Side-chain edits in a minibinder against a bacterial glycosyltransferase

The starting design, a 90-residue minibinder, lay against a bacterial glycosyltransferase sequence, pairing one strand with the target's first strand and resting a loop against a neighbouring helix. All structures and binding outcomes here were computed, and none came from an assay.

Target: MSNQVAAVVVTYNRKAILCQCLAAIHGQTRRPDRIIIMDNGSADGTYEELAAQGLLTADTVFVRFPRTGAPPGPSGRA

Starting design: PSNILKIKPKKNKKTGKIIVTVEYAGKKEVKEVDPGKILVIVVDKKTKELKVVVEDLKDFDLSKYVDSDNNYVVVIFFGDGDEPIEIDID

Modelled complex:
């Protein structure tokens, strides 16, 4: 119930498979308490598609990195 | 005695598979993950034991990994990325 399950989804220019992945996660009987999407600078409309499909829930953090920059360490840390 | 879970993917461009090294509390697990699969990492926060399982994105059940309040579970999908991931479980 608290912070026992986290999902980390790493993506780049693959919005269709990302949506399939998130749909599978949302369909779990035990859903993650947090979902972290690490977007490495997609240019295919990734964020807009997630928003349109209602996949950016309150438990979801979307982090977008520039395509030339190294992303910071992921999720579990502030 | 770090409480940091480290996940280090390495993509084999020729096969499309991802070799993932998972490190926690001095323990290390290495798994090969096919496209369309997910990695499930289970940490027992009391014993510091580490378990790493590969599951199918279309047929997995997270409820079986939360059978203890001591478990911390990370589900990872590597689309087309290979960035290292560090998670502070504390």
């Amino acid at each position: 119930m608290s912070n026992q399950v986290a999902a980390v989804v790493v993506t780049y220019n693959r919005k269709a498979i990302l949506c399939q992945c998130l749909a599978a996660i949302h369909g779990q009987t035990r859903r993650p308490d947090r979902i972290i999407i690490m977007d490495n600078g997609s240019a295919d409309g990734t964020y807009e598609e997630l928003a349109a499909q209602g996949l950016l829930t309150a438990d979801t953090v979307f982090v977008r990195f520039p395509r030339t920059g190294a992303p910071p360490g992921p999720s579990g840390r502030a | 005695p770090s409480n940091i879970l480290k996940i280090k993917p390495k993509k084999n461009k020729k096969t499309g598979k991802i070799i993932v090294t998972v490190e926690y509390a001095g323990k290390k697990e290495v798994k090969e993950v096919d496209p369309g699969k997910i990695l499930v990492i289970v940490v027992d926060k009391k014993t510091k034991e580490l378990k790493v399982v590969v599951e199918d994105l279309k047929d997995f059940d997270l409820s079986k990994y939360v059978d203890s309040d001591n478990n911390y579970v990370v589900v990872i999908f590597f689309g087309d990325g290979d960035e290292p991931i560090e998670i502070d479980i504390d």

Binder Val73, Val75, Phe77 and Gly79 made backbone hydrogen bonds along target Gln4 to Val10. Binder Leu57, Phe60 and Leu62 covered target Cys21, Ala24, Gln28 and Pro32, while binder Asp80 formed a salt bridge with target Arg14. Each variant was compared with the baseline, the best design up to that point. Edited residues always belong to the binder.

The first variant combined Tyr72Phe and Ile85Phe, at residues touching target Gln4 and Met38, respectively. In silico, its affinity was on par with the baseline, which was retained. Phe72 added target Asn3, and Phe85 reached target Val8, Val10 and Pro74, but the broader contact brought no evident advantage.

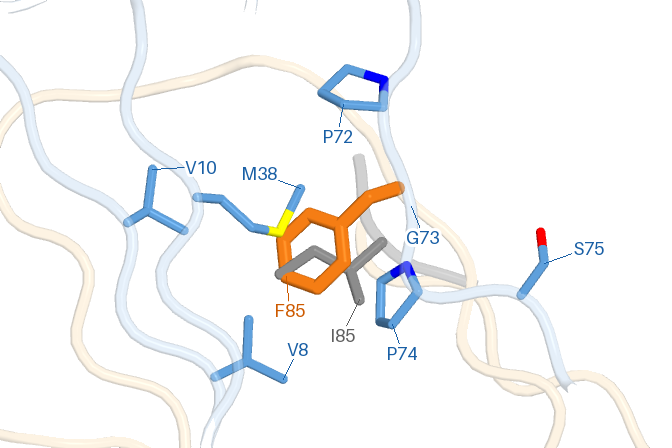
Ile85Phe near target Val8, Val10, Met38 and Pro74, with the old side chain gray, the new one orange and target residues blue. These views use one predicted model apiece and draw its polar contacts as dashes; the description keeps to bonds found in a majority of the models.

Tyr72Ala came with Phe77Ile. The tyrosine had touched target Gln4, and the phenylalanine target Val9, Ile17 and Cys21. Predicted affinity after these edits was greatly reduced. The pose shifted, Ala72 only grazed target Ala6, and Ile77 met target Arg14, Ile17 and Leu18 but lacked the backbone bond to Val8. Losing the two rings may have loosened the paired strand.

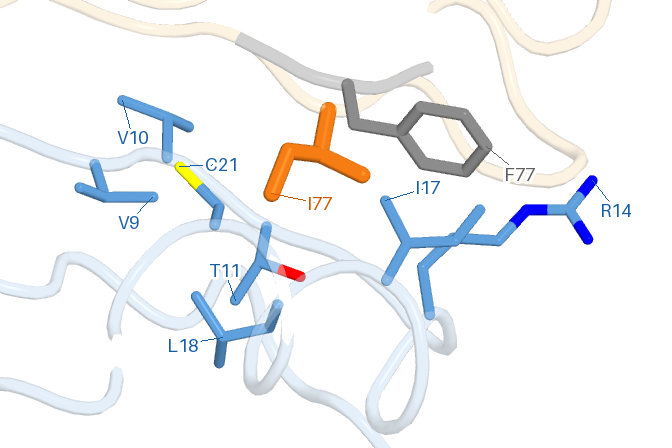
Phe77Ile near target Val9, Ile17 and Cys21, with the old binder laid onto the new pose.

Gly81Leu altered a loop residue that skimmed target Val10 and Asn40, and Asp88Glu a strand residue without a steady partner. Modelled engagement of the target intensified, and this variant became the baseline. The pose shifted and Leu81 lay against target Tyr12, while Glu88 found no lasting contact. The added hydrophobic surface may have helped, although neither edit was tested alone.

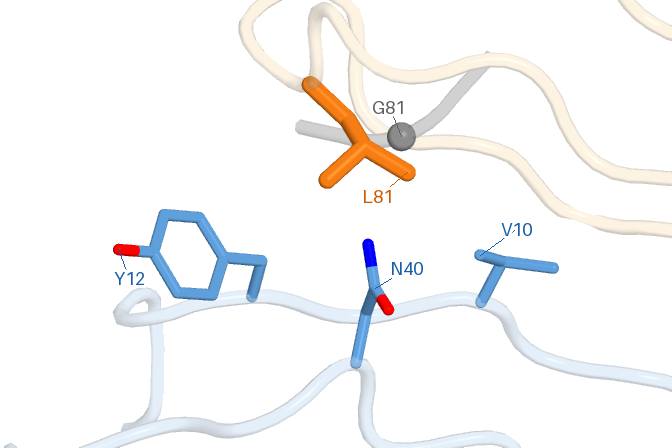
Gly81Leu beside target Val10, Tyr12 and Asn40.

The binder was next changed by Leu39Val and Glu49Lys, at strand positions with no stable target contact. Predicted binding was enhanced, and both edits were carried forward. Neither new residue engaged the target, so direct contacts did not explain the gain, though binder Phe78 now met target Arg14. In this baseline the strand pairing was offset from the start, running through binder Tyr72, Val74 and Ile76.

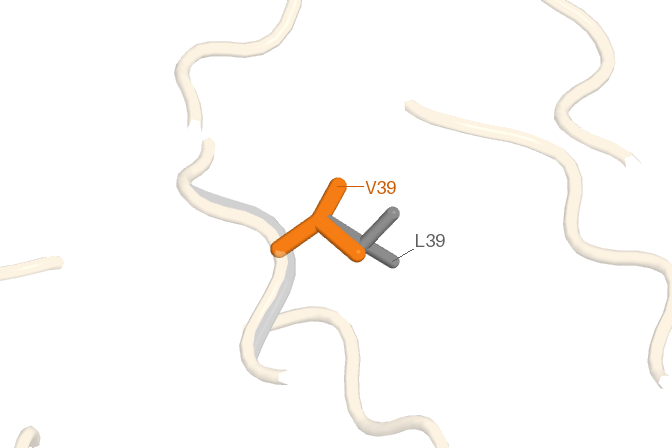
Leu39Val, with no target residue close enough to be drawn.

Asn71Tyr and Tyr72Leu replaced an asparagine hydrogen-bonded to the backbone of target Gln4 and a tyrosine resting on target Val5. The variant lost much of its predicted affinity. Leu72 kept the strand pairing and the Val5 contact, but Tyr71 lacked the hydrogen bond and the pose shifted. The small polar asparagine may have helped secure this end.

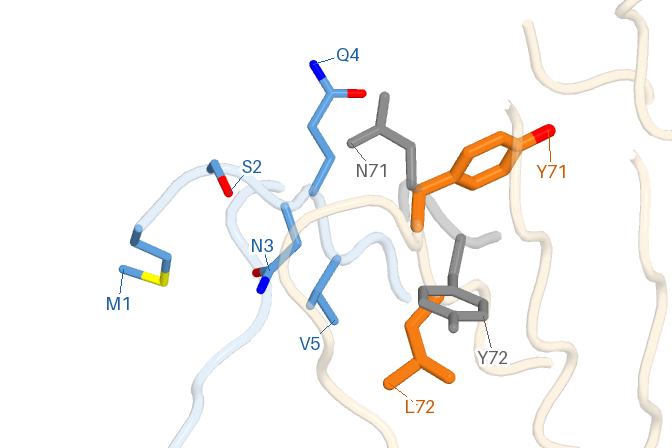
Asn71Tyr and Tyr72Leu beside target Asn3, Gln4 and Val5.

Tyr72His and Ile76Leu changed residues whose backbones paired with target Gln4 and Ala6, and Val8 and Val10, respectively; Ile76 also touched target Ile25. Predicted affinity went down sharply. In a shifted pose, His72 bonded to the backbone of target Asn3, Leu76 leaned on target Val8, and both lost their pairing. Leucine favors strands less than the beta-branched isoleucine, which may have contributed.

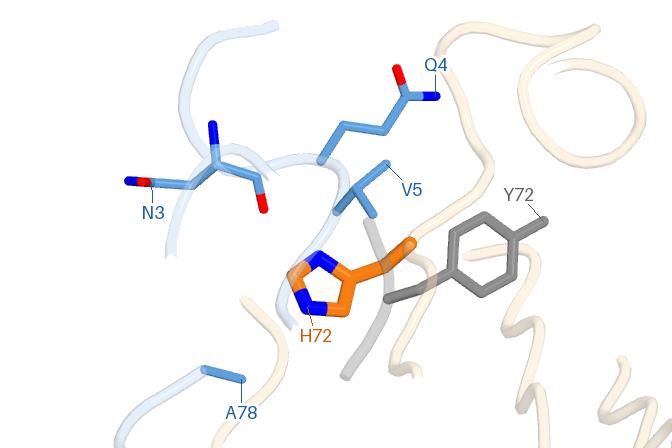
Tyr72His near target Asn3, Gln4 and Val5.

Asn71Pro and Glu83Pro replaced the asparagine bonded to target Gln4 and a glutamate that formed a salt bridge with target Arg67 and a hydrogen bond to Gly69. In silico, affinity declined steeply relative to the baseline. Pro71 touched target Asn3, and Pro83 only brushed target Asn40 and Arg67. Proline could supply none of the former polar bonds and probably constrained both loops.

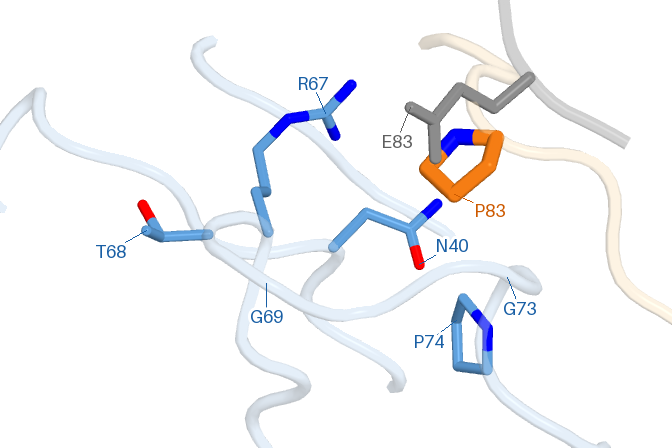
Glu83Pro near target Asn40, Arg67 and Gly69.

Ser68Thr and Val75Tyr enlarged residues that lay lightly against target Asn3 and more firmly against Val8, respectively. Computed affinity after these edits was reduced. Both kept their partners, while binder Ile85 lost target Val10. The tyrosine may have crowded that area, but new contacts elsewhere along the strand left the cause unclear.

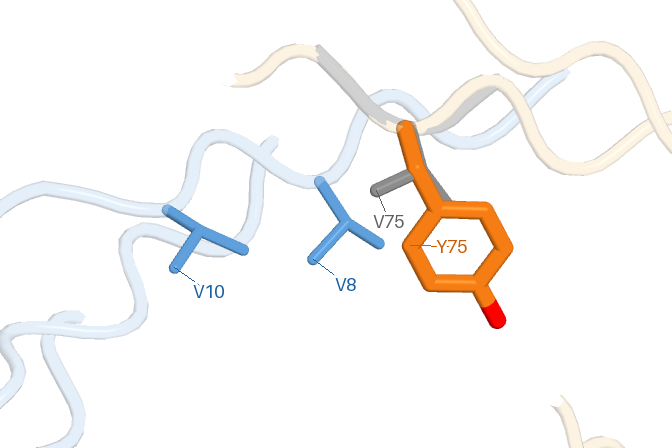
Val75Tyr beside target Val8 and Val10.

Phe78Tyr was paired with Glu88Asp. The phenylalanine nestled among target Thr11, Arg14, Ile17, Leu18 and Cys21, whereas the glutamate had only marginal contact with target Arg77. Modelled engagement waned. Tyr78 retained only Arg14 and Ile17, and Asp88 had no steady partner. A hydroxyl was probably a poor match for this largely nonpolar pocket.

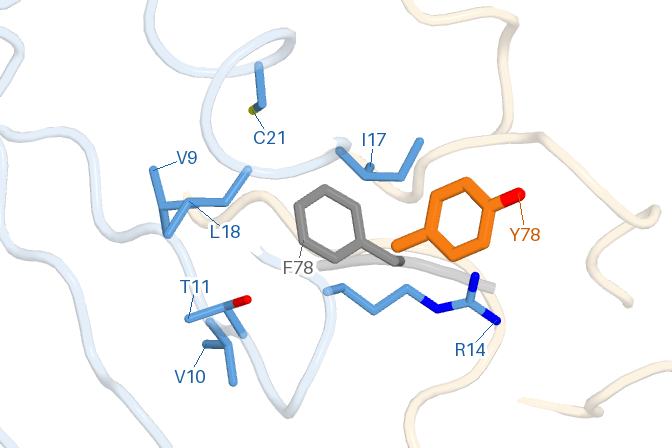
Phe78Tyr among target Thr11, Arg14, Ile17, Leu18 and Cys21.

Val66Glu and Val74Ile altered a loop residue touching target Val5 and a strand residue paired with target Ala6 and Val8. What followed for predicted binding was severe impairment. Glu66 formed a salt bridge with target Arg30, but the pose shifted and Ile74 lost its backbone bonds. The new charge pair apparently could not offset the disrupted pairing.

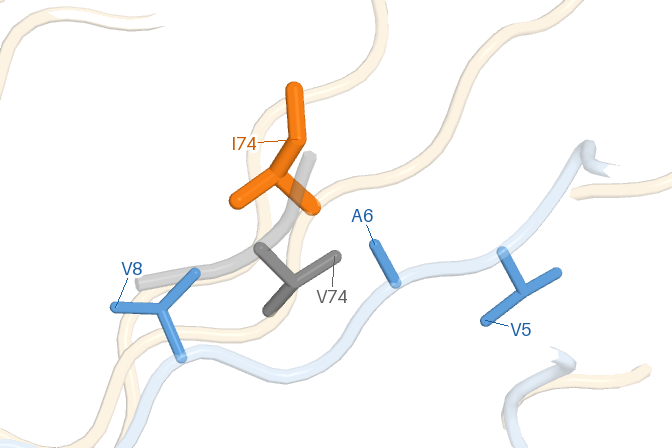
Val74Ile beside target Val5, Ala6 and Val8.

Lys45Glu reversed the charge of a residue with no lasting target contact, and Glu88Tyr replaced the glutamate near target Arg77. The variant lost affinity heavily in the prediction. Glu45 grazed target Met1, and Tyr88 touched target Ser75 and bonded through its backbone to Gly76. The pose shifted and binder Tyr72 lost its pairing with target Gln4, which may have outweighed these peripheral gains.

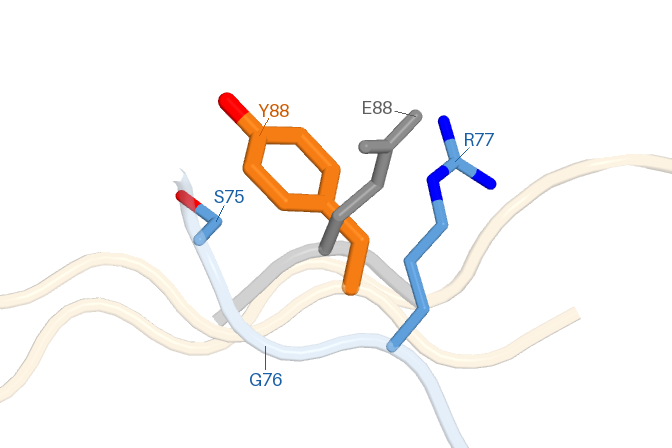
Glu88Tyr near target Ser75, Gly76 and Arg77.

Asp61Ala and Glu88Asp shortened residues in faint contact with target Gln28 and Arg77, respectively. Predicted affinity fell markedly. Ala61 still skimmed Gln28 and Asp88 had no stable partner, while the salt bridge from binder Asp82 to target Arg67 disappeared. The small local changes did little to explain so large a drop.

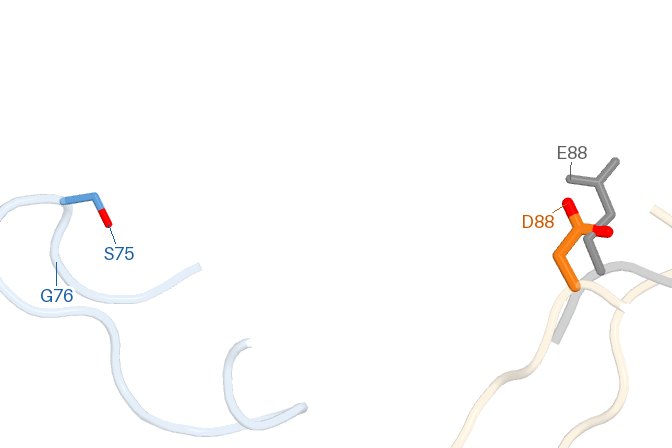
Glu88Asp near target Ser75 and Gly76.

Ile76Val and Ile87Arg changed the paired strand residue touching target Ile25 and a residue resting on target Met38. In silico, affinity fell far below the baseline. The binder adopted a different pose, with Val76 just reaching target Val8 and Arg87 unengaged. Trimming one hydrophobic side chain and replacing another with a charged one plausibly undermined the original placement.

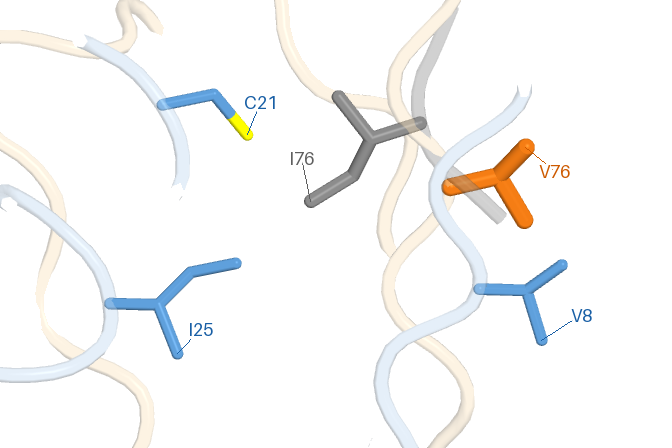
Ile76Val near target Val8, Cys21 and Ile25.

Val73Leu replaced a residue lightly touching target Ala6 and Val8, and Phe78Leu the ring lying between target Thr11 and Cys21. Predicted affinity after these edits was reduced. Leu73 sat more closely against its partners. Leu78 kept target Ile17, Leu18 and Cys21 and gained Val9 and a backbone bond to Val10, but lost Thr11 and Arg14. Together with the Tyr78 variant, this suggested that the pocket suited a large, wholly nonpolar ring.

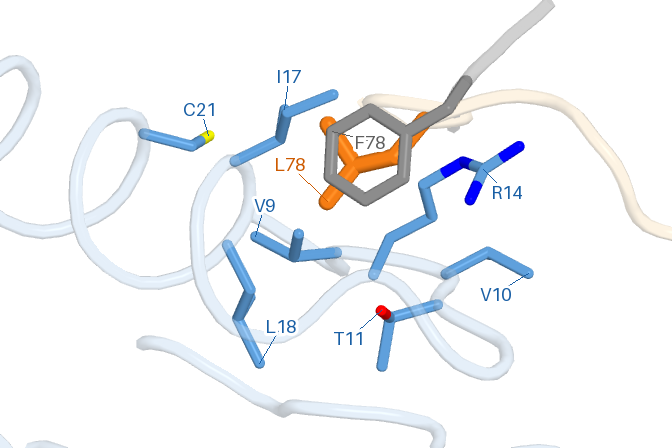
Phe78Leu among target Val9, Thr11, Arg14, Ile17, Leu18 and Cys21.

Asp67Asn and Glu86Arg removed negative charges from a residue whose backbone bonded to target Asn3 and another without steady contact. Modelled engagement waned considerably. Asn67 lost that bond, Arg86 found no partner, and binder Asp80 lost its salt bridge with target Arg14. A more positive loop and strand may have been less suited to the target's arginines.

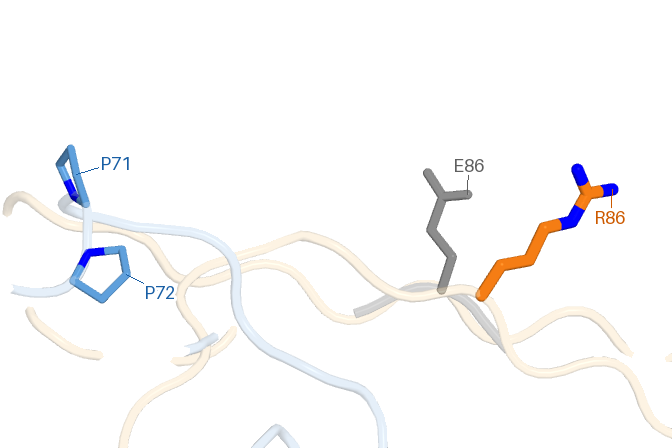
Glu86Arg near target Pro71 and Pro72.

Tyr72Glu and Phe77Asn put polar residues in place of the ring on target Val5 and a ring that now only brushed target Val10. Predicted binding suffered major impairment. No reliable pose emerged, so new contacts could not be assigned. Both replacements favor strands less than the aromatic residues did and may have destabilized the binding edge.

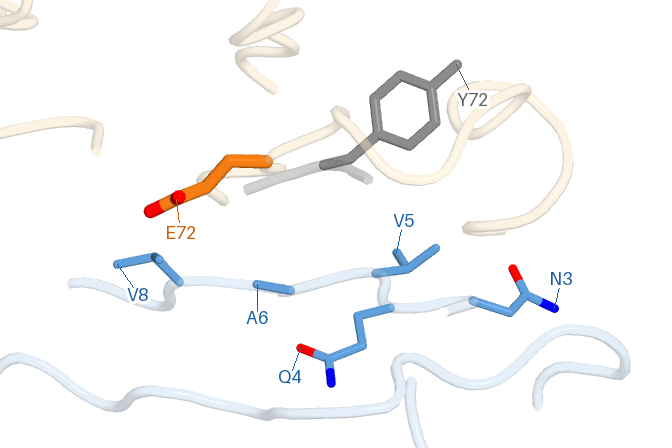
Tyr72Glu near target Gln4, Val5 and Ala6.

The best design overall therefore carried Leu39Val, Glu49Lys, Gly81Leu and Asp88Glu. Its predicted binding was far better than that of the starting design, and its interface was modelled with confidence.

Final design: PSNILKIKPKKNKKTGKIIVTVEYAGKKEVKEVDPGKIVVIVVDKKTKKLKVVVEDLKDFDLSKYVDSDNNYVVVIFFGDLDEPIEIEID

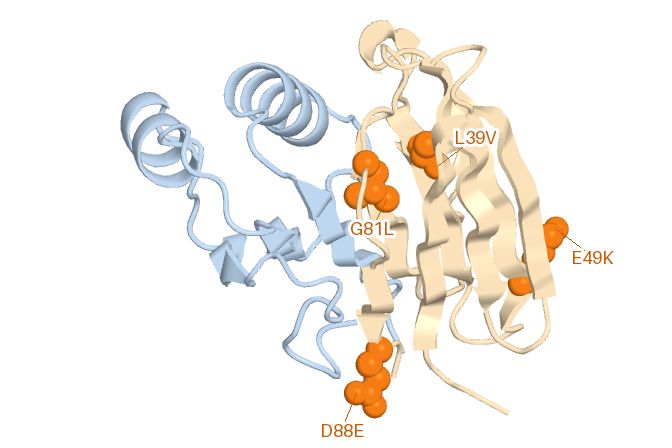
The final complex, with the target pale blue, the binder pale orange and side chains differing from the start shown as orange spheres.

The predictions favored a binder that extended the target's sheet, pairing positions 72, 74 and 76 with target Gln4 to Val10. Preferred side chains were an aromatic at 72, beta-branched residues at 74 and 76, and phenylalanine at 78 against target Ile17, Leu18 and Cys21. Hydrophobic binder residues at 57, 60, 62, 66, 85 and 87 covered the flanking surfaces. Around them, binder Asn71 bonded to target Gln4, Asp80 paired with target Arg14, and Asp82 and Glu83 with target Arg67.

The predictions disfavored small or polar replacements along the paired strand, prolines in place of hydrogen-bonding loop residues, charges at hydrophobic positions, and peripheral contacts gained at the expense of backbone pairing. Because every variant combined two edits, these preferences remained inferences about the individual positions.